# Interface swaps in a nanobody against a Marinobacter PilZ domain-containing protein

Target, a PilZ domain-containing protein from Marinobacter: MKPVAKPNLRNQQRVDVATKITIEKPDGCCLTCSVSNMSRTGVMVSCDQETIKELIPDQRAPAPGSWISVKTRFSVPVIPTQPVSVIADGNIVHMRRIARDEFQVGIQFAEFEGNGFDYVDRYVGKLLSDARNPA

Starting nanobody, numbered sequentially: QVQLVETGGGLVQPGGSLRLSCAASGFTFDDPFIGWARQVPGKGLEWVSYIDYDGFPFYQDSVKGRFTISRDNAKSTVYLQMNSLKPEDTAVYYCATARHISPSKPPFDSWGQGTQVTVSS

The predicted pose of the binder on its target:
């Protein structure tokens, strides 16, 4: 029997971030949300009810086979004075209401343009390192 | 209150160029998108090009490679450089802000008076 490969748990670790993200749906609808946290494999964003109505019109929790494809664009401060733009295709895989006018939406990255993954990997790694070794 | 003033429209031959300007002034609520929509005769309004909260540009497929949006934050001005113009680009062009983009029915928070662009064969 082949051994079962262990999952790469390093990529599942999340860091709190305070940034915005542009989300584009295939029909051309485009929205901005606040990012709550990020991992190497995805982002968790916060949206108000007006934004959710545009992003997930039927407001049903996403399920496998019914994930909503999106394109995301956000900035990563690889150099603090020179942030870079990251573009990634992804899927909305999670949605729940966490307050009266606040929804949590999970987006799983699928494919990055250019060097996008390297930028996210460096940024998340830096923030994880800072959290373990605060000044 | 936001005031948006468009300039730069006019009559141009096919293949020509125009540069639209949008001067923004006043106090705004935090709309992440600003850009250009157009009213084509016999059709509804459609977004042509816009920039997000971070100044990143987006374009309708029909204008990609021909139009370029830019912003000069020091002058609070948004520009649309239109090259290789076609008769189907004939429209009234509006500078507009929005909370979100809807490609077939733009919900504008603020928009200007519009500027006519006519591409005459």
């Amino acid at each position: 029997m082949k051994p079962v490969a262990k999952p790469n748990l390093r990529n599942q670790q999340r860091v709190d971030v305070a940034t915005k993200i542009t989300i584009e749906k295939p029909d051309g609808c485009c929205l901005t949300c606040s990012v709550s946290n990020m991992s190497r494999t995805g982002v968790m964003v916060s949206c108000d009810q007006e934004t959710i109505k545009e992003l997930i019109p039927d407001q049903r929790a996403p399920a496998p086979g019914s994930w909503i494809s999106v394109k995301t664009r956000f900035s990563v401060p690889v150099i603090p004075t020179q942030p870079v733009s990251v573009i990634a295709d992804g899927n909305i895989v999670h949605m729940r209401r966490i307050a009266r006018d606040e929804f949590q939406v999970g987006i799983q990255f699928a494919e990055f343009e250019g060097n996008g993954f390297d930028y996210v990997d460096r940024y998340v790694g830096k923030l994880l390192s800072d959290a373990r070794n605060p000044a | 209150q936001v005031q948006l003033v468009e300039t730069g429209g006019g009559l141009v031959q096919p293949g020509g160029s125009l540069r639209l300007s949008c001067a923004a002034s006043g106090f705004t609520f935090d709309d992440p998108f600003i850009g250009w929509a157009r009213q084509v005769p016999g059709k509804g309004l459609e977004w042509v090009s816009y920039i997000d909260y971070d100044g990143f540009p987006f374009y309708q497929d029909s204008v990609k490679g021909r139009f370029t949006i830019s912003r000069d934050n020091a002058k609070s001005t948004v520009y649309l450089q239109m090259n290789s113009l076609k008769p189907e680009d004939t429209a009234v062009y509006y500078c507009a802000t929005a909370r979100h983009i809807s490609p077939s029915k733009p919900p504008f928070d603020s928009w200007g008076q519009g500027t006519q662009v006519t591409v005459s064969s």

Nothing here is measured; all structures and effects on binding are computed.

## The binder's CDR loops and the target's strands

Design 1 swaps binder aspartate 54 to glutamine, histidine 100 to tyrosine and proline 103 to arginine; the predicted effect is strongly unfavorable for binding. In the parent, here the starting nanobody, Asp54 forms a salt bridge with target Arg73 and a hydrogen bond with Ser75. Binder His100 lies against target Leu31 and Glu54, and Pro103 against target Gly28 and Cys29. The variant cannot be placed reliably, so its contacts are unknown.

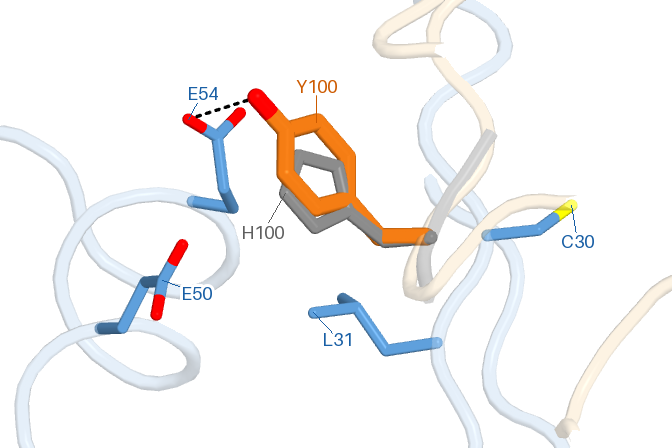
Histidine 100 to tyrosine, with the old side chain gray, the new one orange and target Cys30, Leu31, Glu50 and Glu54 blue. Here and below, any dashes link polar atoms that lie close in one sampled model; the discussion ignores those that don't recur across predictions.

Design 2, tyrosine 53 to phenylalanine with aspartate 54 to glutamine in CDR2, looks like a step backward in predicted binding. Lacking the hydroxyl, Phe53 still touches target Lys20 and Thr32 but loses Ile21 and the hydrogen bonds to Arg73 and the Lys20 backbone. Gln54 meets target Phe74 and hydrogen-bonds to Ser75, yet the salt bridges from binder positions 52 and 54 to target Arg73 both disappear. In this parent, the gains apparently do not cover the losses.

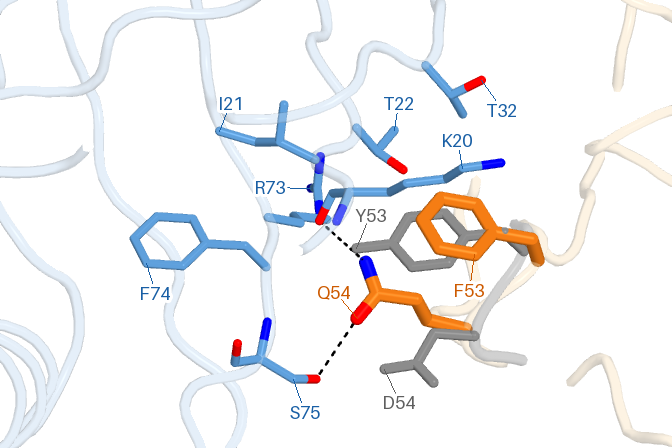
Tyrosine 53 to phenylalanine and aspartate 54 to glutamine, near target Lys20, Arg73 and Ser75.

In design 3, swapping proline 32 to glutamine, tyrosine 53 to glutamate and arginine 99 to proline appears to impair modelled binding severely. No dependable complex emerges. The parent's Pro32 touches target Thr32, and its Arg99 pairs with target Asp48 and Glu50. Proline cannot form those salt bridges, and glutamate lacks the ring of Tyr53, so several losses may combine.

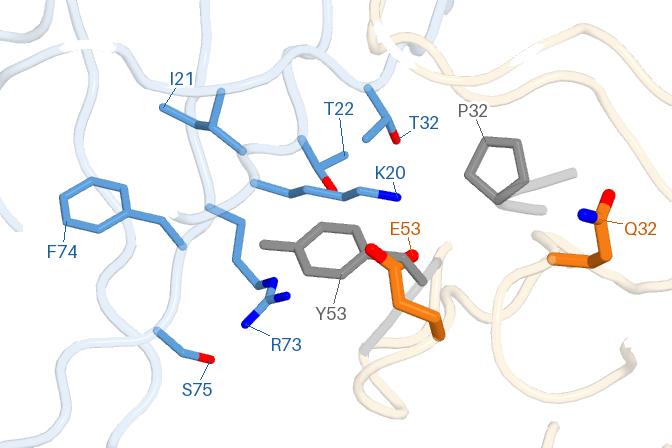
Tyrosine 53 to glutamate and proline 32 to glutamine, overlaid on the parent's pose near target Lys20 and Thr32.

Design 4, phenylalanine 33 to asparagine with arginine 99 to methionine, makes for a much worse predicted binder. The parent's Phe33, in CDR1, covers target Thr22, Cys30 and Leu31. The variant's placement is uncertain, but asparagine offers less nonpolar surface, and methionine has no charge to match the target's acidic pair.

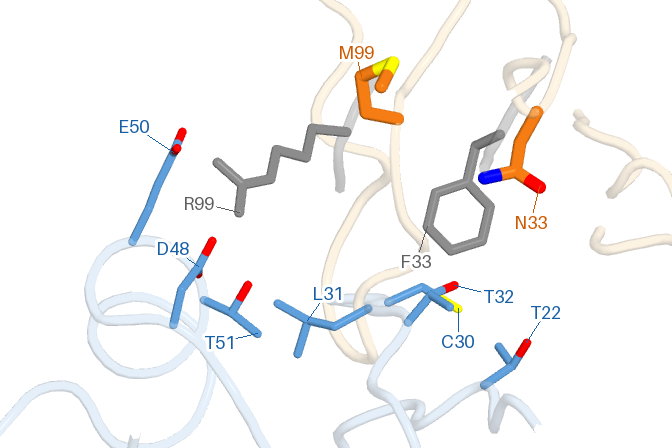
Phenylalanine 33 to asparagine and arginine 99 to methionine, overlaid on the parent's pose near target Leu31, Asp48 and Glu50.

Design 5 swaps aspartate 52 to leucine, histidine 100 to tyrosine and proline 103 to threonine, and is predicted to reduce affinity sharply relative to the parent. Binder Asp52 hydrogen-bonds to target Thr22 and pairs with Arg73, neither of which a leucine side chain can do. Without a trustworthy structure, the part played by the two CDR3 swaps stays open.

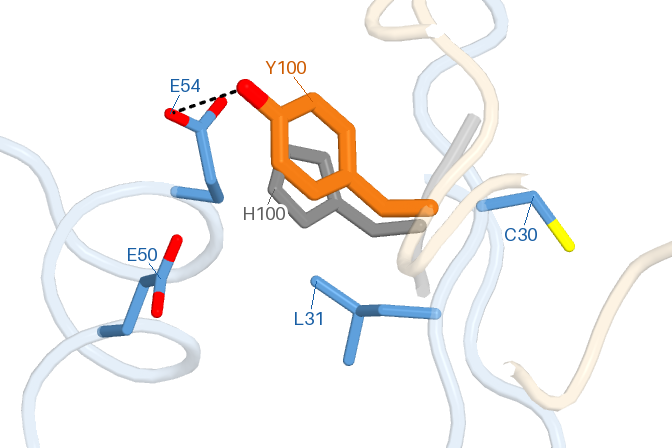
Histidine 100 to tyrosine, beside target Leu31 and Glu54.

Design 6 swaps aspartate 52 to isoleucine, isoleucine 101 to valine and proline 103 to arginine; the computed effect on binding is highly unfavorable. The parent's Ile101 rests on target Cys30, and their backbones share a hydrogen bond. Valine could in principle keep that bond, whereas Ile52 gives up a polar group and Arg103 a rigid ring. The new contacts are unresolved.

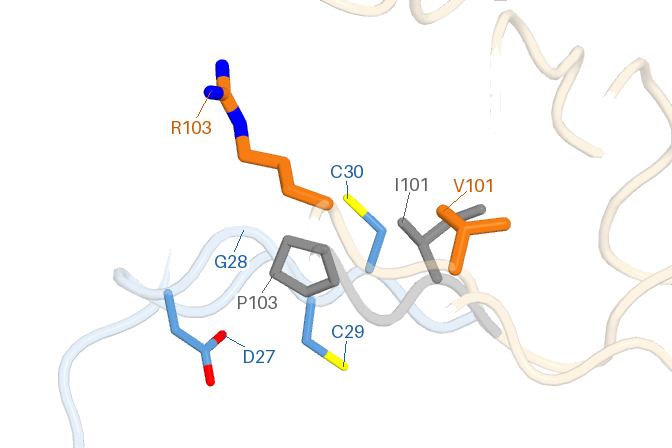
Isoleucine 101 to valine and proline 103 to arginine, along target Asp27 to Cys30.

Design 7, with aspartate 30 to valine, phenylalanine 33 to leucine and histidine 100 to phenylalanine, looks like a large step backward in the predictions. Binder Asp30 has no persistent target contact to lose. Leucine may cover target Thr22, Cys30 and Leu31 less well than a flat ring, but no reliable binding mode is available to check this.

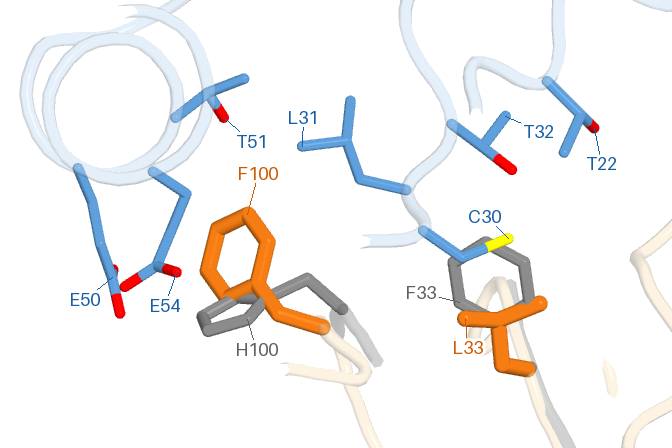
Histidine 100 to phenylalanine and phenylalanine 33 to leucine, around target Cys30, Leu31 and Glu54.

In design 8, swapping proline 32 to aspartate and aspartate 54 to arginine appears to weaken modelled binding greatly. Asp32 loses the contact with target Thr32, and Arg54 only grazes target Ser75, bringing a possibly repulsive positive charge toward Arg73. Both salt bridges to that arginine vanish, and binder Phe56 leaves target Ile87. New contacts, including salt bridges from binder Asp31 and Lys105 to target Lys20 and Glu54 respectively, do not compensate.

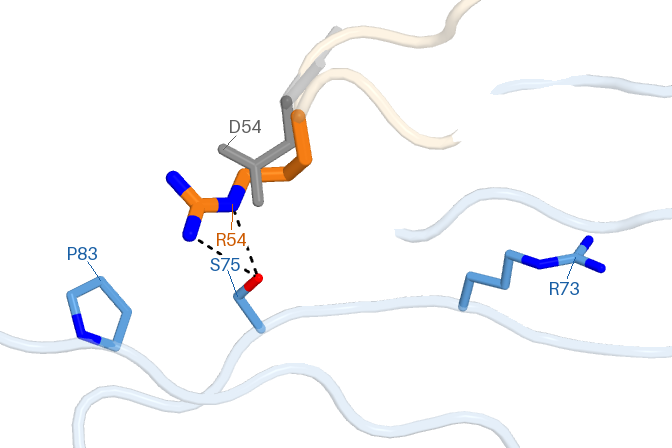
Aspartate 54 to arginine, near target Arg73, Ser75 and Pro83.

Design 9, with proline 32 to leucine, aspartate 52 to leucine and arginine 99 to serine, makes for a far poorer predicted binder. It finds no convincing position on the target. A plausible cause is that it removes charged partners for two separate target patches, Arg73 and the Asp48/Glu50 pair.

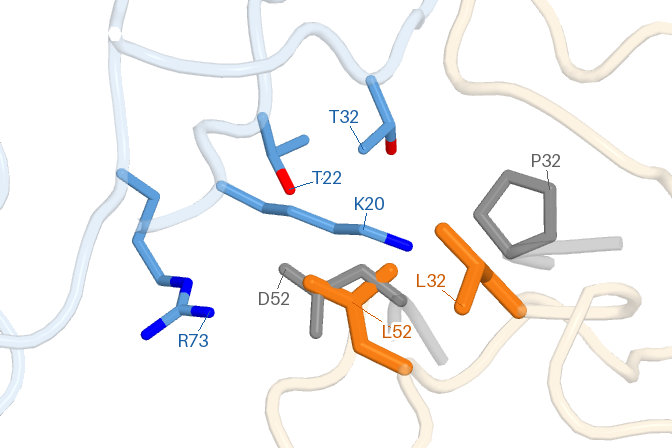
Aspartate 52 to leucine and proline 32 to leucine, overlaid on the parent's pose near target Thr22, Thr32 and Arg73.

Design 10, aspartate 54 to glycine with isoleucine 101 to leucine, is predicted to fall far below the parent in affinity. Glycine has no side chain to offer target Arg73 or Ser75, and leucine alters the branching against target Cys30. Either could matter, and the modelled complex is too uncertain to say which.

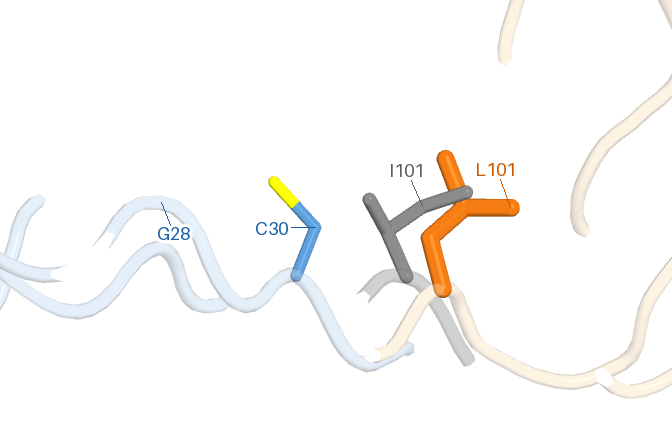
Isoleucine 101 to leucine, beside target Gly28 and Cys30.

Design 11 swaps phenylalanine 33 to methionine and aspartate 52 to glutamate; the expected effect is very unfavorable for binding. Both parent residues contact target Thr22, while their replacements cannot be located with confidence. Hydrophobicity and charge are conserved, which suggests that shape or length matters at one or both positions.

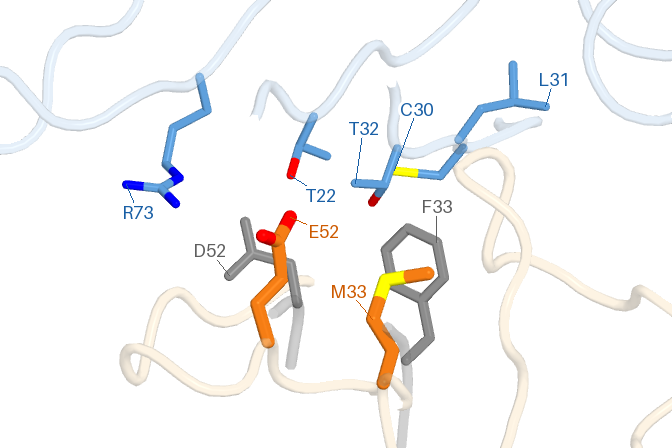
Phenylalanine 33 to methionine and aspartate 52 to glutamate, overlaid on the parent's pose near target Thr22 and Arg73.

## CDR3 and the target's helix

Design 12, histidine 100 to phenylalanine with serine 102 to asparagine, looks like an improvement in predicted binding over the starting nanobody. Phe100 keeps histidine's contacts with target Leu31 and Glu54 and also reaches Glu50 and Thr51 in the helix, probably because the larger ring suits their nonpolar portions. Asn102 touches target Cys29, whereas serine had no lasting contact. Neither swap is tested alone, and both carry forward into the new parent.

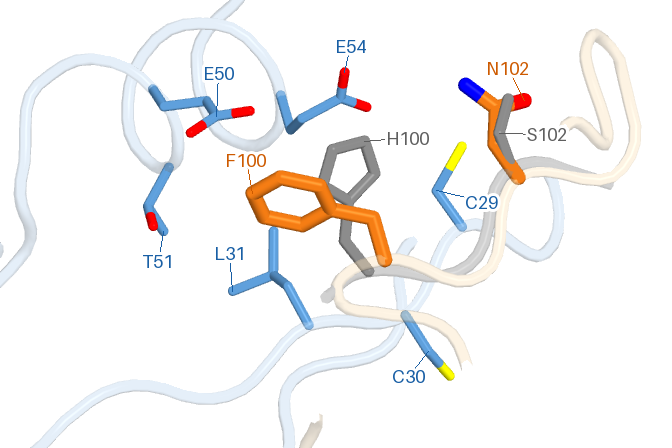
Histidine 100 to phenylalanine and serine 102 to asparagine, with target Cys29, Leu31, Glu50, Thr51 and Glu54.

## CDR2 and the surface around target Arg73

In design 13, swapping phenylalanine 33 to isoleucine, tyrosine 53 to phenylalanine and phenylalanine 56 to leucine appears to damage computed binding badly. The parent's Phe56 lies across target Arg73, Ser85 and Ile87. Trading this ring and that of Phe33 for smaller, branched groups may loosen packing on the strands, although the variant's arrangement is undetermined.

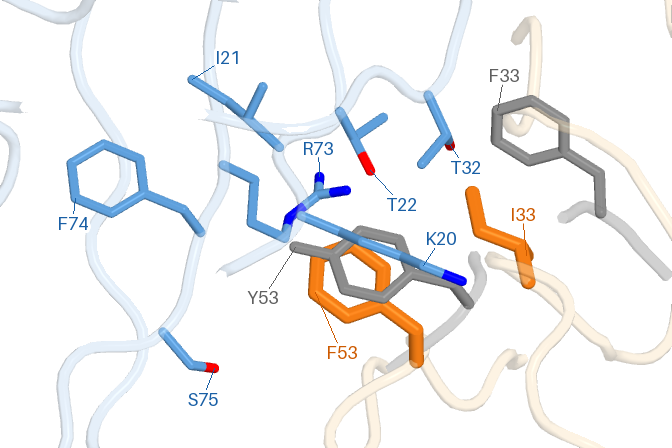
Tyrosine 53 to phenylalanine and phenylalanine 33 to isoleucine, near target Lys20, Thr22 and Thr32.

Design 14, with tyrosine 53 to phenylalanine, aspartate 54 to glutamine and proline 57 to threonine, makes for a better predicted binder. As in design 2, the tyrosine's hydrogen bonds and both salt bridges to target Arg73 are lost. Here, however, Gln54 hydrogen-bonds to target Thr22 and the backbones of Arg73 and Ser75 while touching Phe74; an amide can both donate and accept such bonds. Binder Phe33 gains target Thr32, Phe56 gains target Phe74, and Phe58 trades target Thr22 for Cys30.

Like the proline before it, Thr57 makes no sustained target contact. The contrast with design 2 could reflect a freer CDR2 backbone, the presence of Phe100 and Asn102, or both. All three swaps carry forward.

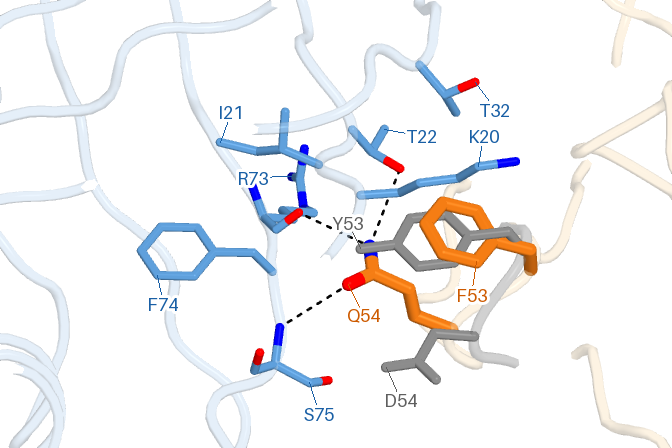
Tyrosine 53 to phenylalanine and aspartate 54 to glutamine, with target Thr22, Arg73, Phe74 and Ser75.

Design 15 swaps aspartate 52 to glutamine, phenylalanine 56 to tryptophan and phenylalanine 100 to leucine, and is predicted to lose much of the parent's affinity. Gln52 hydrogen-bonds to target Thr32 instead of Thr22, Trp56 reaches no additional residues, and Leu100 loses target Glu50 and Thr51. Binder Asn102 gains a hydrogen bond to target Glu54, but binder Gln54 loses its bonds to the target backbone, suggesting that neighboring swaps displace it.

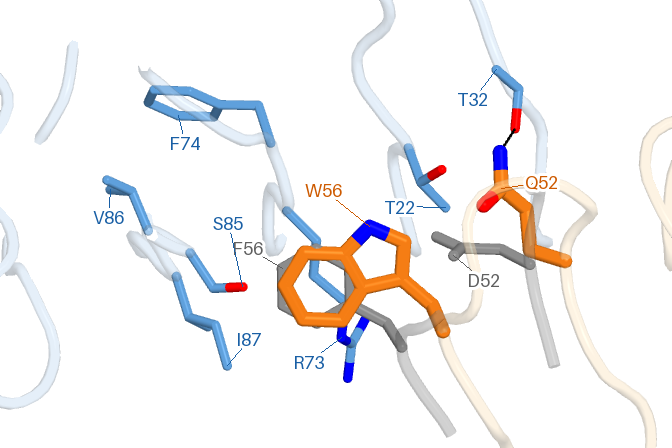
Phenylalanine 56 to tryptophan and aspartate 52 to glutamine, near target Thr22, Thr32, Arg73 and Ile87.

Design 16 swaps aspartate 52 to tyrosine, phenylalanine 53 to leucine and proline 103 to glutamate; the predicted effect is strongly unfavorable for binding. No credible complex results. Tyrosine may crowd the site where Asp52 bonds to target Thr22, while the other swaps could disturb packing on target Lys20 and Thr32, and on Gly28 and Cys29.

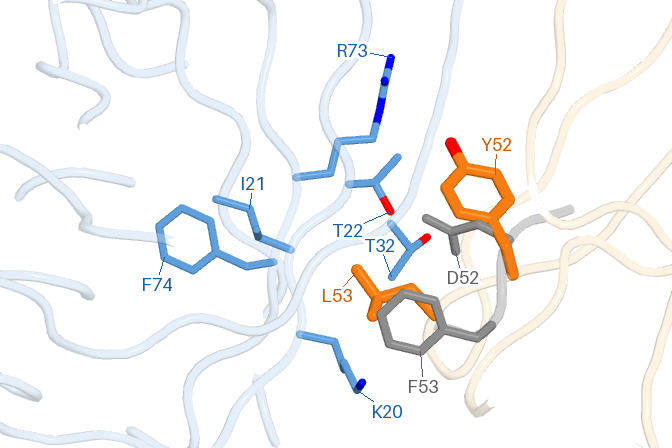
Phenylalanine 53 to leucine and aspartate 52 to tyrosine, near target Lys20, Thr22 and Thr32.

## The whole interface

Design 14 is the best overall, with predicted binding far better than that of the starting nanobody.

Its sequence: QVQLVETGGGLVQPGGSLRLSCAASGFTFDDPFIGWARQVPGKGLEWVSYIDFQGFTFYQDSVKGRFTISRDNAKSTVYLQMNSLKPEDTAVYYCATARFINPSKPPFDSWGQGTQVTVSS

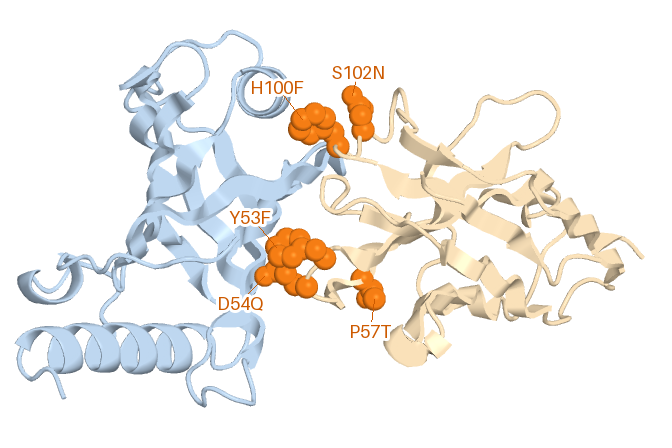
The final complex, with the target pale blue, the binder pale orange and side chains that differ from the start as orange spheres.

The predictions favor aromatic binder side chains across the target surface: Phe33 on target Thr22 and Cys30 to Thr32, Phe53 on Lys20 and Thr32, Phe56 on Arg73, Phe74, Ser85 and Ile87, and Phe100 between Leu31 and the helix. Binder Tyr50 and Phe58 add packing on target Cys30.

They also favor precisely placed polar groups: a short Asp52 at target Thr22, a positive Arg99 at target Asp48 and Glu50, and Gln54 at the target backbone, though only alongside the other retained swaps. Binder Ile101, Asn102 and Pro103 follow target Gly28 to Cys30, anchored by a backbone hydrogen bond.

They disfavor designs that replace Pro32, Phe33, Asp52, Arg99, Ile101 or Pro103, or put arginine at binder position 54. Because every design combines swaps, these preferences are inferences from combinations, and a swap that fares poorly in one setting can belong to a better design in another.